Engineer: The target is archaeal ribonuclease P protein component 1: MKEHNFSLKPENLPMHELNGLKVRVSKSKDANKKSLQGRILWETKKTFEIETRTGVKKTAKRECEFEFEVQGKRVRIEGRLLEARPEDRIKIFAKKMRMV

The starting antibody Fv is: VH: DVQLQESGPSLVKPSQTLSLTCSVTGDAEKVDYWSWIRKFPGNRLEYMGFVYDEDRTNYNPSLKSRISITRDTSKNQYYLDLNSVTTEDTATYYCANLVLGYWGQGTLVTVSA VL: DIVLTQSPATLSVTPGNSVSLSCRASQSIYQNLHWYQQKSHESPRLLIKYANELQSGIPSRFSGSGSGTDFTLSINSVETEDFGMYFCQQTRNKSLTFGGGTKLEIK

Here is the predicted structure of the unmutated complex.
């Protein structure tokens, strides 16, 4: 599948490529990850690897809520809703939009 | 500030293991992401691998069967082992923190009989 | 692997003039592109992160632009200390790759 390249907006964040985006862990089951802040360096289906000031931290999506800054707005999203690769998230969210 | 210094042999024979040490001093002693990069004759840079988040590693697939990157946090040292070297492994080897943009001075390693 | 193609291979410029260096990715890397400078007998120095974020201590005559597959490093009013090698590097995935470099030399 060819990668999609569209402008990042708060409403399309779940379908957008997340690598390189600034992020903060706003909630976490793992206390060591709470308030972790940086940029998403890499992601897998179930994890983000976050570039922080001191290094790269692997973070389970399902265990966290994440806060992104997009167009000056704070967007919080539960990590379990991001448990897919970018290309798969486009399909998942497009289906949800049709069902609403 | 962070200072990185590579050390190890400057000459290694074919089929042997190339072993290098990166010694880290300064403010980044708590940093847990360290990579090895090499520069071939002709100025081509190649990412080799990194160790991070305790002892997790990621290696360049082209080197995966031959490379090992490890660390000793009590000594603030990071190690590269590259097995079964050939003359094509002749390069200047750098340790670096690519997240923060710090690089060592580099050490030239020649692989020759 | 994501291939980064830098052009031109060599760029000769008279100090005071401006130049643009190109880096093209074999697939979209969004803004996950970083620029390094390496002068003779020195270690690489990070100039720009994430396509356009100028690093602390880097002169403002350096700037970066682009996204997706086409990226540019611009040097406004080149100074004699600017010549050397310039490399782009991507972090879109863990198979990190560098471009082949552009040599900037004094005309």
């Amino acid at each position: 599948m060819k990668e999609h390249n569209f402008s990042l907006k708060p409403e399309n964040l779940p379908m957008h490529e997340l690598n390189g985006l600034k992020v903060r862990v706003s909630k976490s089951k793992d206390a060591n990850k709470k308030s972790l802040q940086g940029r998403i360096l890499w992601e897998t289906k179930k994890t983000f690897e976050i570039e922080t000031r001191t290094g790269v931290k692997k973070t389970a999506k399902r265990e966290c809520e994440f806060e992104f800054e997009v167009q000056g707005k704070r967007v919080r999203i539960e990590g379990r809703l991001l448990e897919a690769r970018p290309e798969d998230r486009i399909k998942i969210f497009a289906k949800k939009m049709r069902m609403v | 500030d962070v200072q990185l210094q590579e050390s190890g042999p400057s000459l290694v024979k074919p089929s042997q293991t190339l072993s290098l040490t990166c010694s880290v001093t300064g403010d980044a002693e708590k940093v847990d992401y360290w990579s090895w990069i090499r520069k071939f004759p002709g100025n081509r840079l190649e990412y080799m691998g990194f160790v991070y988040d305790e002892d997790r590693t990621n290696y360049n697939p082209s080197l995966k069967s031959r490379i090992s990157i490890t660390r000793d946090t009590s000594k603030n040292q990071y190690y590269l082992d590259l097995n079964s070297v050939t003359t094509e492994d002749t390069a200047t080897y750098y340790c670096a923190n690519l997240v923060l943009g710090y690089w060592g001075q580099g050490t030239l390693v020649t692989v020759s009989a | 692997d994501i291939v980064l193609t830098q052009s031109p291979a060599t760029l000769s410029v008279t100090p005071g003039n401006s130049v643009s260096l190109s880096c093209r990715a074999s697939q979209s890397i969004y803004q996950n592109l970083h620029w390094y400078q390496q002068k003779s007998h020195e270690s690489p120095r990070l100039l720009i992160k994430y396509a356009n974020e100028l690093q602390s201590g880097i002169p403002s005559r350096f700037s970066g632009s682009g996204s997706g597959t086409d990226f540019t490093l611009s040097i406004n009013s080149v100074e004699t200390e600017d010549f050397g090698m310039y490399f782009c590097q991507q972090t879109r995935n863990k198979s990190l790759t560098f471009g082949g470099g552009t040599k900037l030399e004094i005309k």

Where does it sit?

Analyst: Across the target's R39–E43 and E49–K58 stretches and around E17–G20. HC F50 and LC K94 lie against target W42, while LC K49, E53 and R92 pair with target E51, R39 and E17, respectively. Numbering is sequential along each heavy (HC) and light (LC) chain. All structures and binding outcomes here are predictions, with no measurements behind them.

Engineer: The first design combines HC D32N with LC T91N, R92L and K94R. D32 has no steady contact, T91 grazes target W42, R92 holds target E17 and N19, and K94 rests on W42. Is it a poorer binder?

Analyst: No, it is predicted to bind better and becomes the parent. The pose shifts. HC N32 hydrogen-bonds to the target V56 backbone, and LC N91's backbone to W42. LC L92 lies against E17, keeping the N19 backbone bond, and R94 adds a salt bridge to target E49. No mutation can take sole credit.

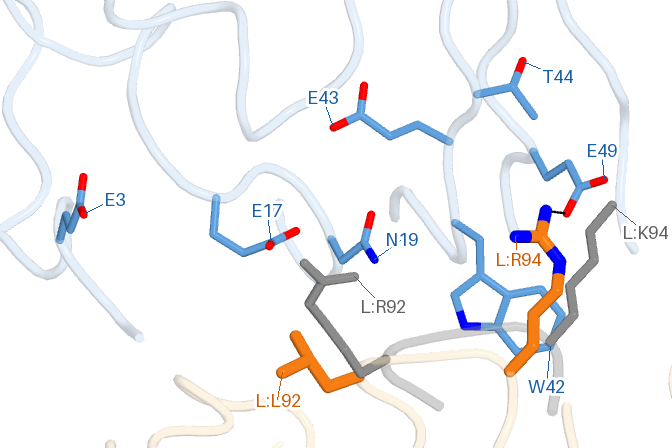
LC R92L and K94R near target E17, N19, W42 and E49, with old side chains gray, new ones orange and the target blue. Here and below, any dashes link polar atoms that lie close in one sampled model; the text goes by what most predictions agree on, which may be fewer bonds.

Engineer: HC Y52D replaces a CDR-H2 tyrosine that touches and hydrogen-bonds to target E49. Enhancing, neutral or detrimental?

Analyst: Enhancing, by prediction, so this is the new parent. D52 makes no steady contact, but HC Y33 now reaches target E49 and L41, and HC E54 pairs with target K58. Removing the ring may let those neighbors settle closer.

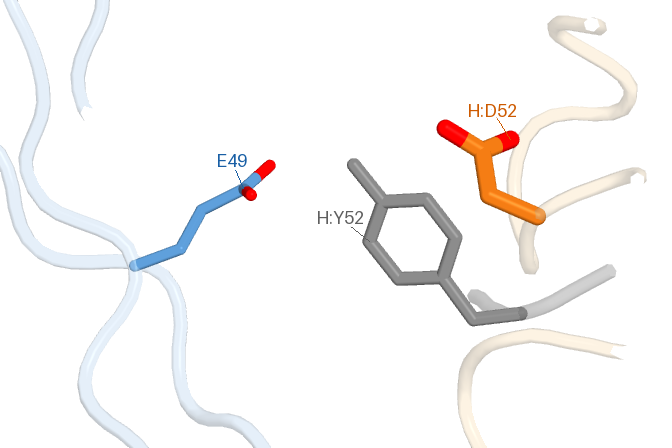
HC Y52D beside target E49.

Engineer: HC L98V shortens a CDR-H3 residue with no steady target contact. Does recognition improve?

Analyst: No, predicted recognition worsens. Valine makes no steady contact either, so the contacts don't explain the loss.

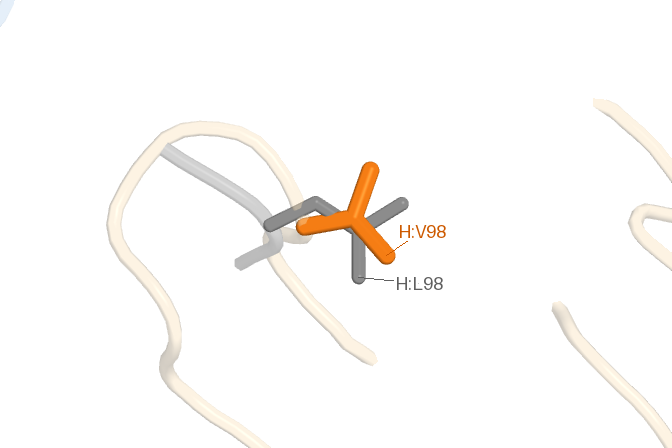
HC L98V, with no target residue close enough to draw.

Engineer: LC R94N changes the CDR-L3 arginine that lies on target W42 and pairs with E49. An upgrade?

Analyst: No, a large predicted downgrade, with no reliable pose. Short, neutral asparagine probably cannot cover the tryptophan or complement the nearby acid.

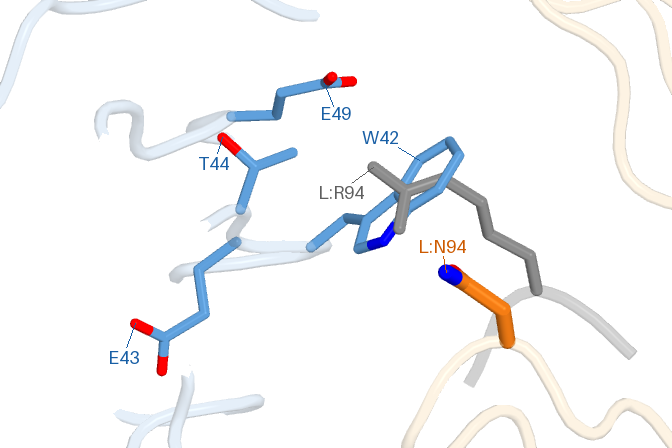
LC R94N near target W42 and E49.

Engineer: Next door, LC N93 only brushes target W42. Is N93T a poorer binder than the parent?

Analyst: No, an equivalent one in the model, and the parent stays. Threonine brushes W42 too, suggesting that another small polar residue fits.

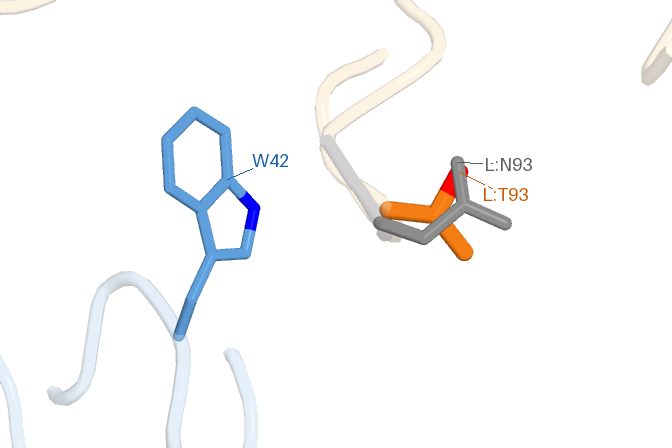
LC N93T beside target W42.

Engineer: LC R94K restores lysine where arginine meets target W42 and E49. How do you classify it?

Analyst: Predicted neutral, so arginine stays. Lysine keeps the W42 contact without the salt bridge. That bridge therefore looks dispensable, and a long, positive side chain against the aromatic ring may be what counts.

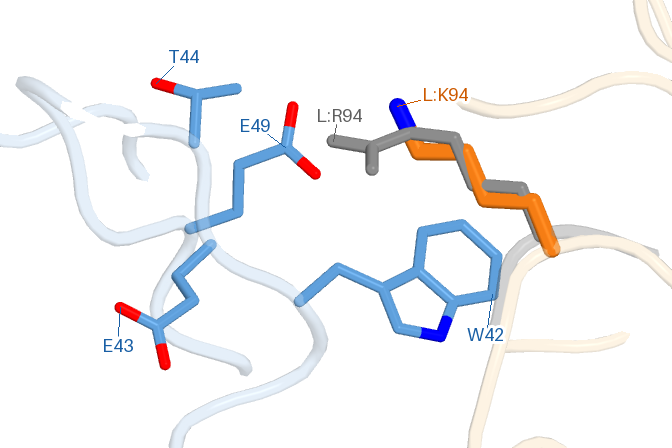
LC R94K near target W42 and E49.

Engineer: Now HC N32Y with LC Q27I, Y30W and Y50V. N32 holds target V56, Q27 has no steady partner, Y30 lies on target H16 and E17, and Y50 covers target G20, R39 and E51. Is recognition improved?

Analyst: No, it is predicted to worsen sharply, and no dependable pose emerges. Valine cannot supply Y50's hydrogen bond to E51, but any of the four mutations could contribute.

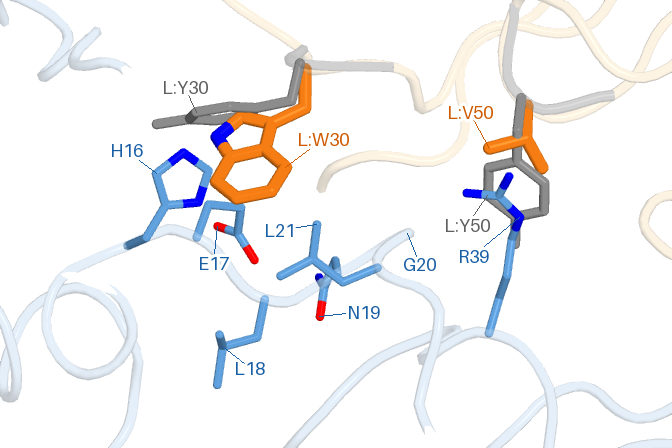
LC Y30W and Y50V laid onto the parent's pose, near target H16, E17, G20 and R39.

Engineer: HC N32R alone replaces the CDR-H1 asparagine that touches target V56 and bonds to its backbone. Is that an upgrade?

Analyst: No, a steep computed downgrade. Arginine finds no steady contact, and LC L92 loses its backbone bond to target N19. The long side chain probably cannot fit where the compact amide does.

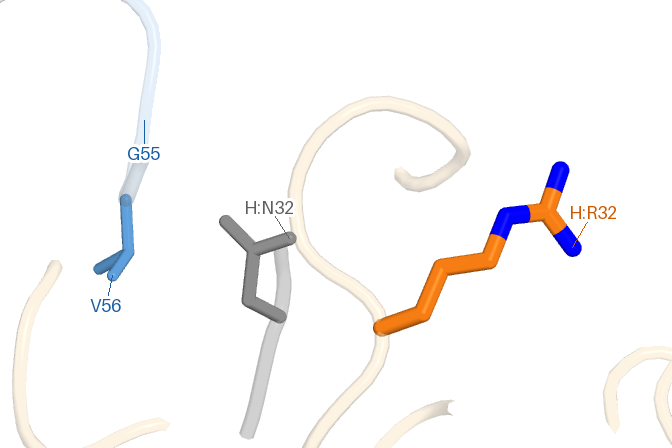
HC N32R near target G55 and V56.

Engineer: Take HC Y33G with LC N32A, R94P and L96F. On the target, Y33 contacts L41, W42, E49 and V56, N32 bonds to the N19 and G20 backbone, R94 meets W42 and E49, and L96 skims W42. A poorer binder?

Analyst: Yes, far poorer by prediction, with no trustworthy pose. Three well-connected side chains vanish together, a likely cause, though their shares cannot be separated.

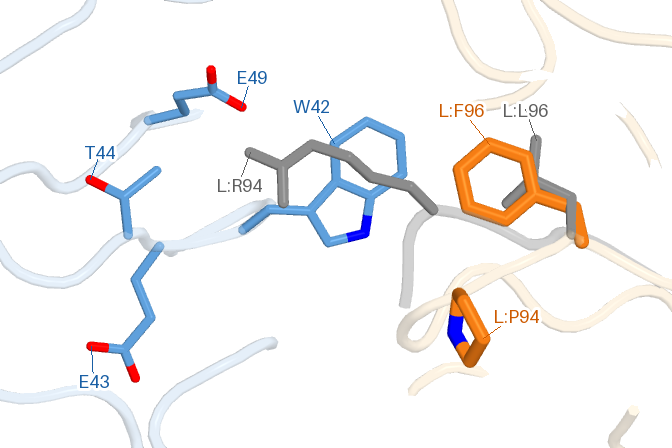
LC R94P and L96F laid onto the parent's pose, near target W42 and E49.

Engineer: Consider HC K30R, E54D and G101R with LC N91S. K30 grazes target T54 and G55, E54 pairs with target K58, G101 has no steady contact, and N91's backbone bonds to target W42. What is the effect on affinity?

Analyst: Neutral in the prediction, leaving the parent unchanged. D54 keeps the salt bridge and S91 the backbone bond, while both arginines remain peripheral. Preserving those interactions probably explains the tolerance.

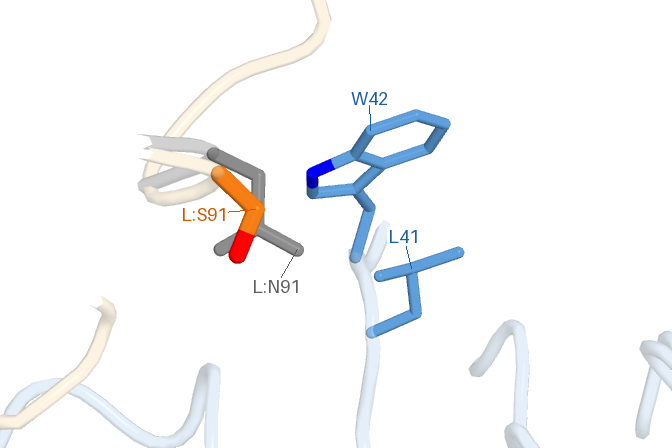
LC N91S near target L41 and W42.

Engineer: LC S28R lengthens a CDR-L1 residue that just reaches target N5. Does it improve recognition?

Analyst: No, predicted recognition is essentially unaffected, and serine stays. Arginine lies against N5 and hydrogen-bonds to it and to the target F6 backbone. Such edge contacts may only repay the cost of ordering a flexible side chain.

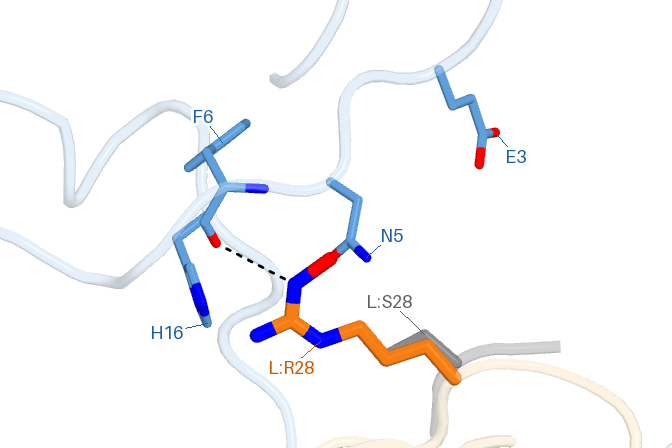
LC S28R near target N5 and F6.

Engineer: LC L96V trims a CDR-L3 leucine in faint contact with target W42. An upgrade?

Analyst: No, a major predicted downgrade. Valine loses that contact, and the backbone bonds from LC N91 to target W42 and LC L92 to target N19 disappear, although LC N93 gains a bond to N19. Leucine may brace the loop.

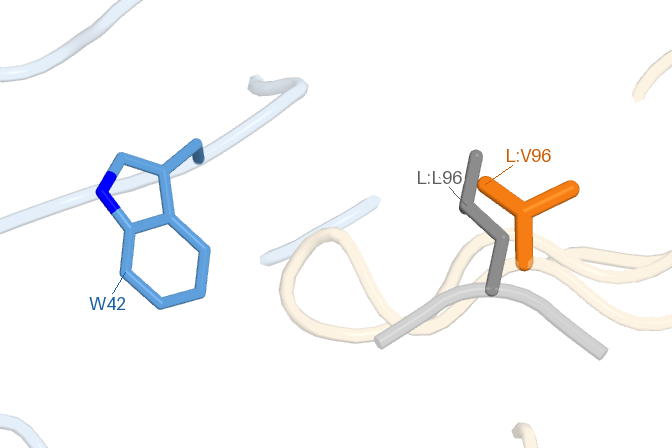
LC L96V beside target W42.

Engineer: LC R94A puts a methyl group where arginine engages target W42 and E49. Is it a poorer binder?

Analyst: Yes, it is expected to be much poorer, and no pose is convincing. Like asparagine, alanine lacks both length and charge, so these variants cannot tell us which matters more.

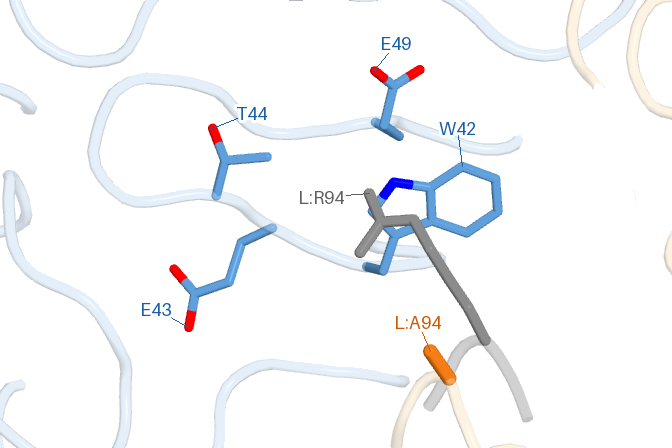
LC R94A near target W42 and E49.

Engineer: LC N32L swaps out the CDR-L1 amide that bonds to the backbone of target N19 and G20. Which way does affinity go?

Analyst: The predicted effect is detrimental. Leucine rests against target G20 and L41, and the pose shifts. HC L100 and LC Y30 gain contacts, but HC N32 loses target V56 and HC Y33 loses L41. Nonpolar contact apparently cannot replace those backbone hydrogen bonds.

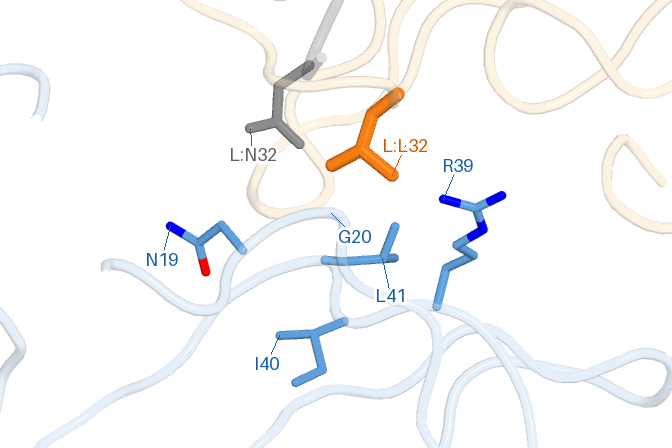
LC N32L near target N19, G20 and L41.

Engineer: Then HC L100Q with LC Q27H, Y50H and E53Q. L100 skims target T52, R53 and G55, Q27 has no steady contact, Y50 spans target G20, R39 and E51, and E53 pairs with R39. Better recognition?

Analyst: No, modelled recognition is far worse, without a credible pose. Shortening Y50 and neutralizing E53 could undermine the grip around R39, but neither is tested alone.

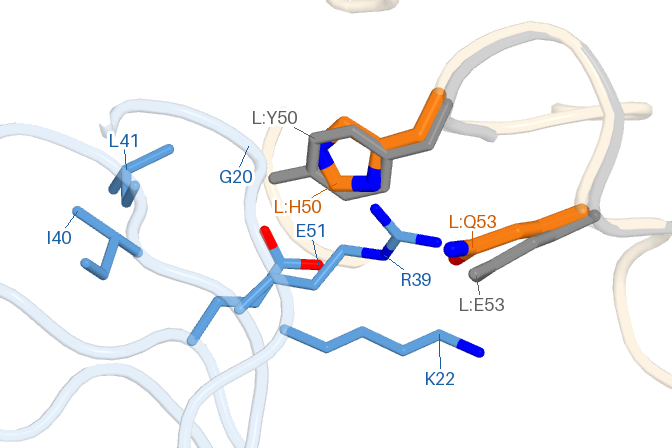
LC Y50H and E53Q laid onto the parent's pose, near target G20, R39 and E51.

Engineer: LC N93W puts a large ring where asparagine lightly touches target W42. Is it an upgrade?

Analyst: No, a severe predicted downgrade, and the pose becomes uncertain. Since threonine is tolerated, tryptophan is probably too bulky.

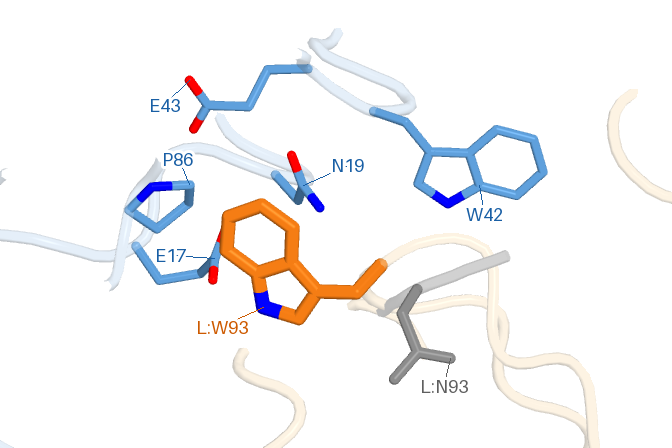
LC N93W laid onto the parent's pose, near target E17, N19 and W42.

Engineer: Which design is best overall?

Analyst: The second, carrying HC D32N and Y52D with LC T91N, R92L and K94R. It is predicted to bind far better than the start, with a confidently modelled interface: VH: DVQLQESGPSLVKPSQTLSLTCSVTGDAEKVNYWSWIRKFPGNRLEYMGFVDDEDRTNYNPSLKSRISITRDTSKNQYYLDLNSVTTEDTATYYCANLVLGYWGQGTLVTVSA VL: DIVLTQSPATLSVTPGNSVSLSCRASQSIYQNLHWYQQKSHESPRLLIKYANELQSGIPSRFSGSGSGTDFTLSINSVETEDFGMYFCQQNLNRSLTFGGGTKLEIK

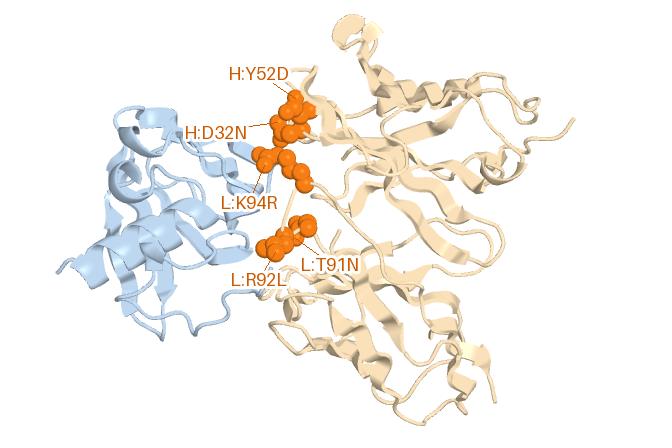
The final complex, with the target pale blue, the binder pale orange and mutated side chains as orange spheres.

Engineer: So what does this target want?

Analyst: The predictions favor surrounding target W42 with aromatic HC Y33 and F50 and a long, positive arginine or lysine at LC 94, with leucine at LC 96. They favor asparagine at position 32 of both chains, bonding to the target backbone at V56 from HC and at N19 and G20 from LC. The backbone of LC 91 and 92 adds bonds to W42 and N19.

The best design also sets LC Y50 and K49 against target E51, LC E53 against R39 and an acid at HC 54 against K58, though none is tested alone. Aspartate is preferred to tyrosine at HC 52.

Avoid short side chains at LC 94, great bulk at LC 93, arginine at HC 32 and leucine at LC 32. Avoid trimming LC L96 or HC L98 to valine as well, since even residues with little target contact can matter to predicted binding.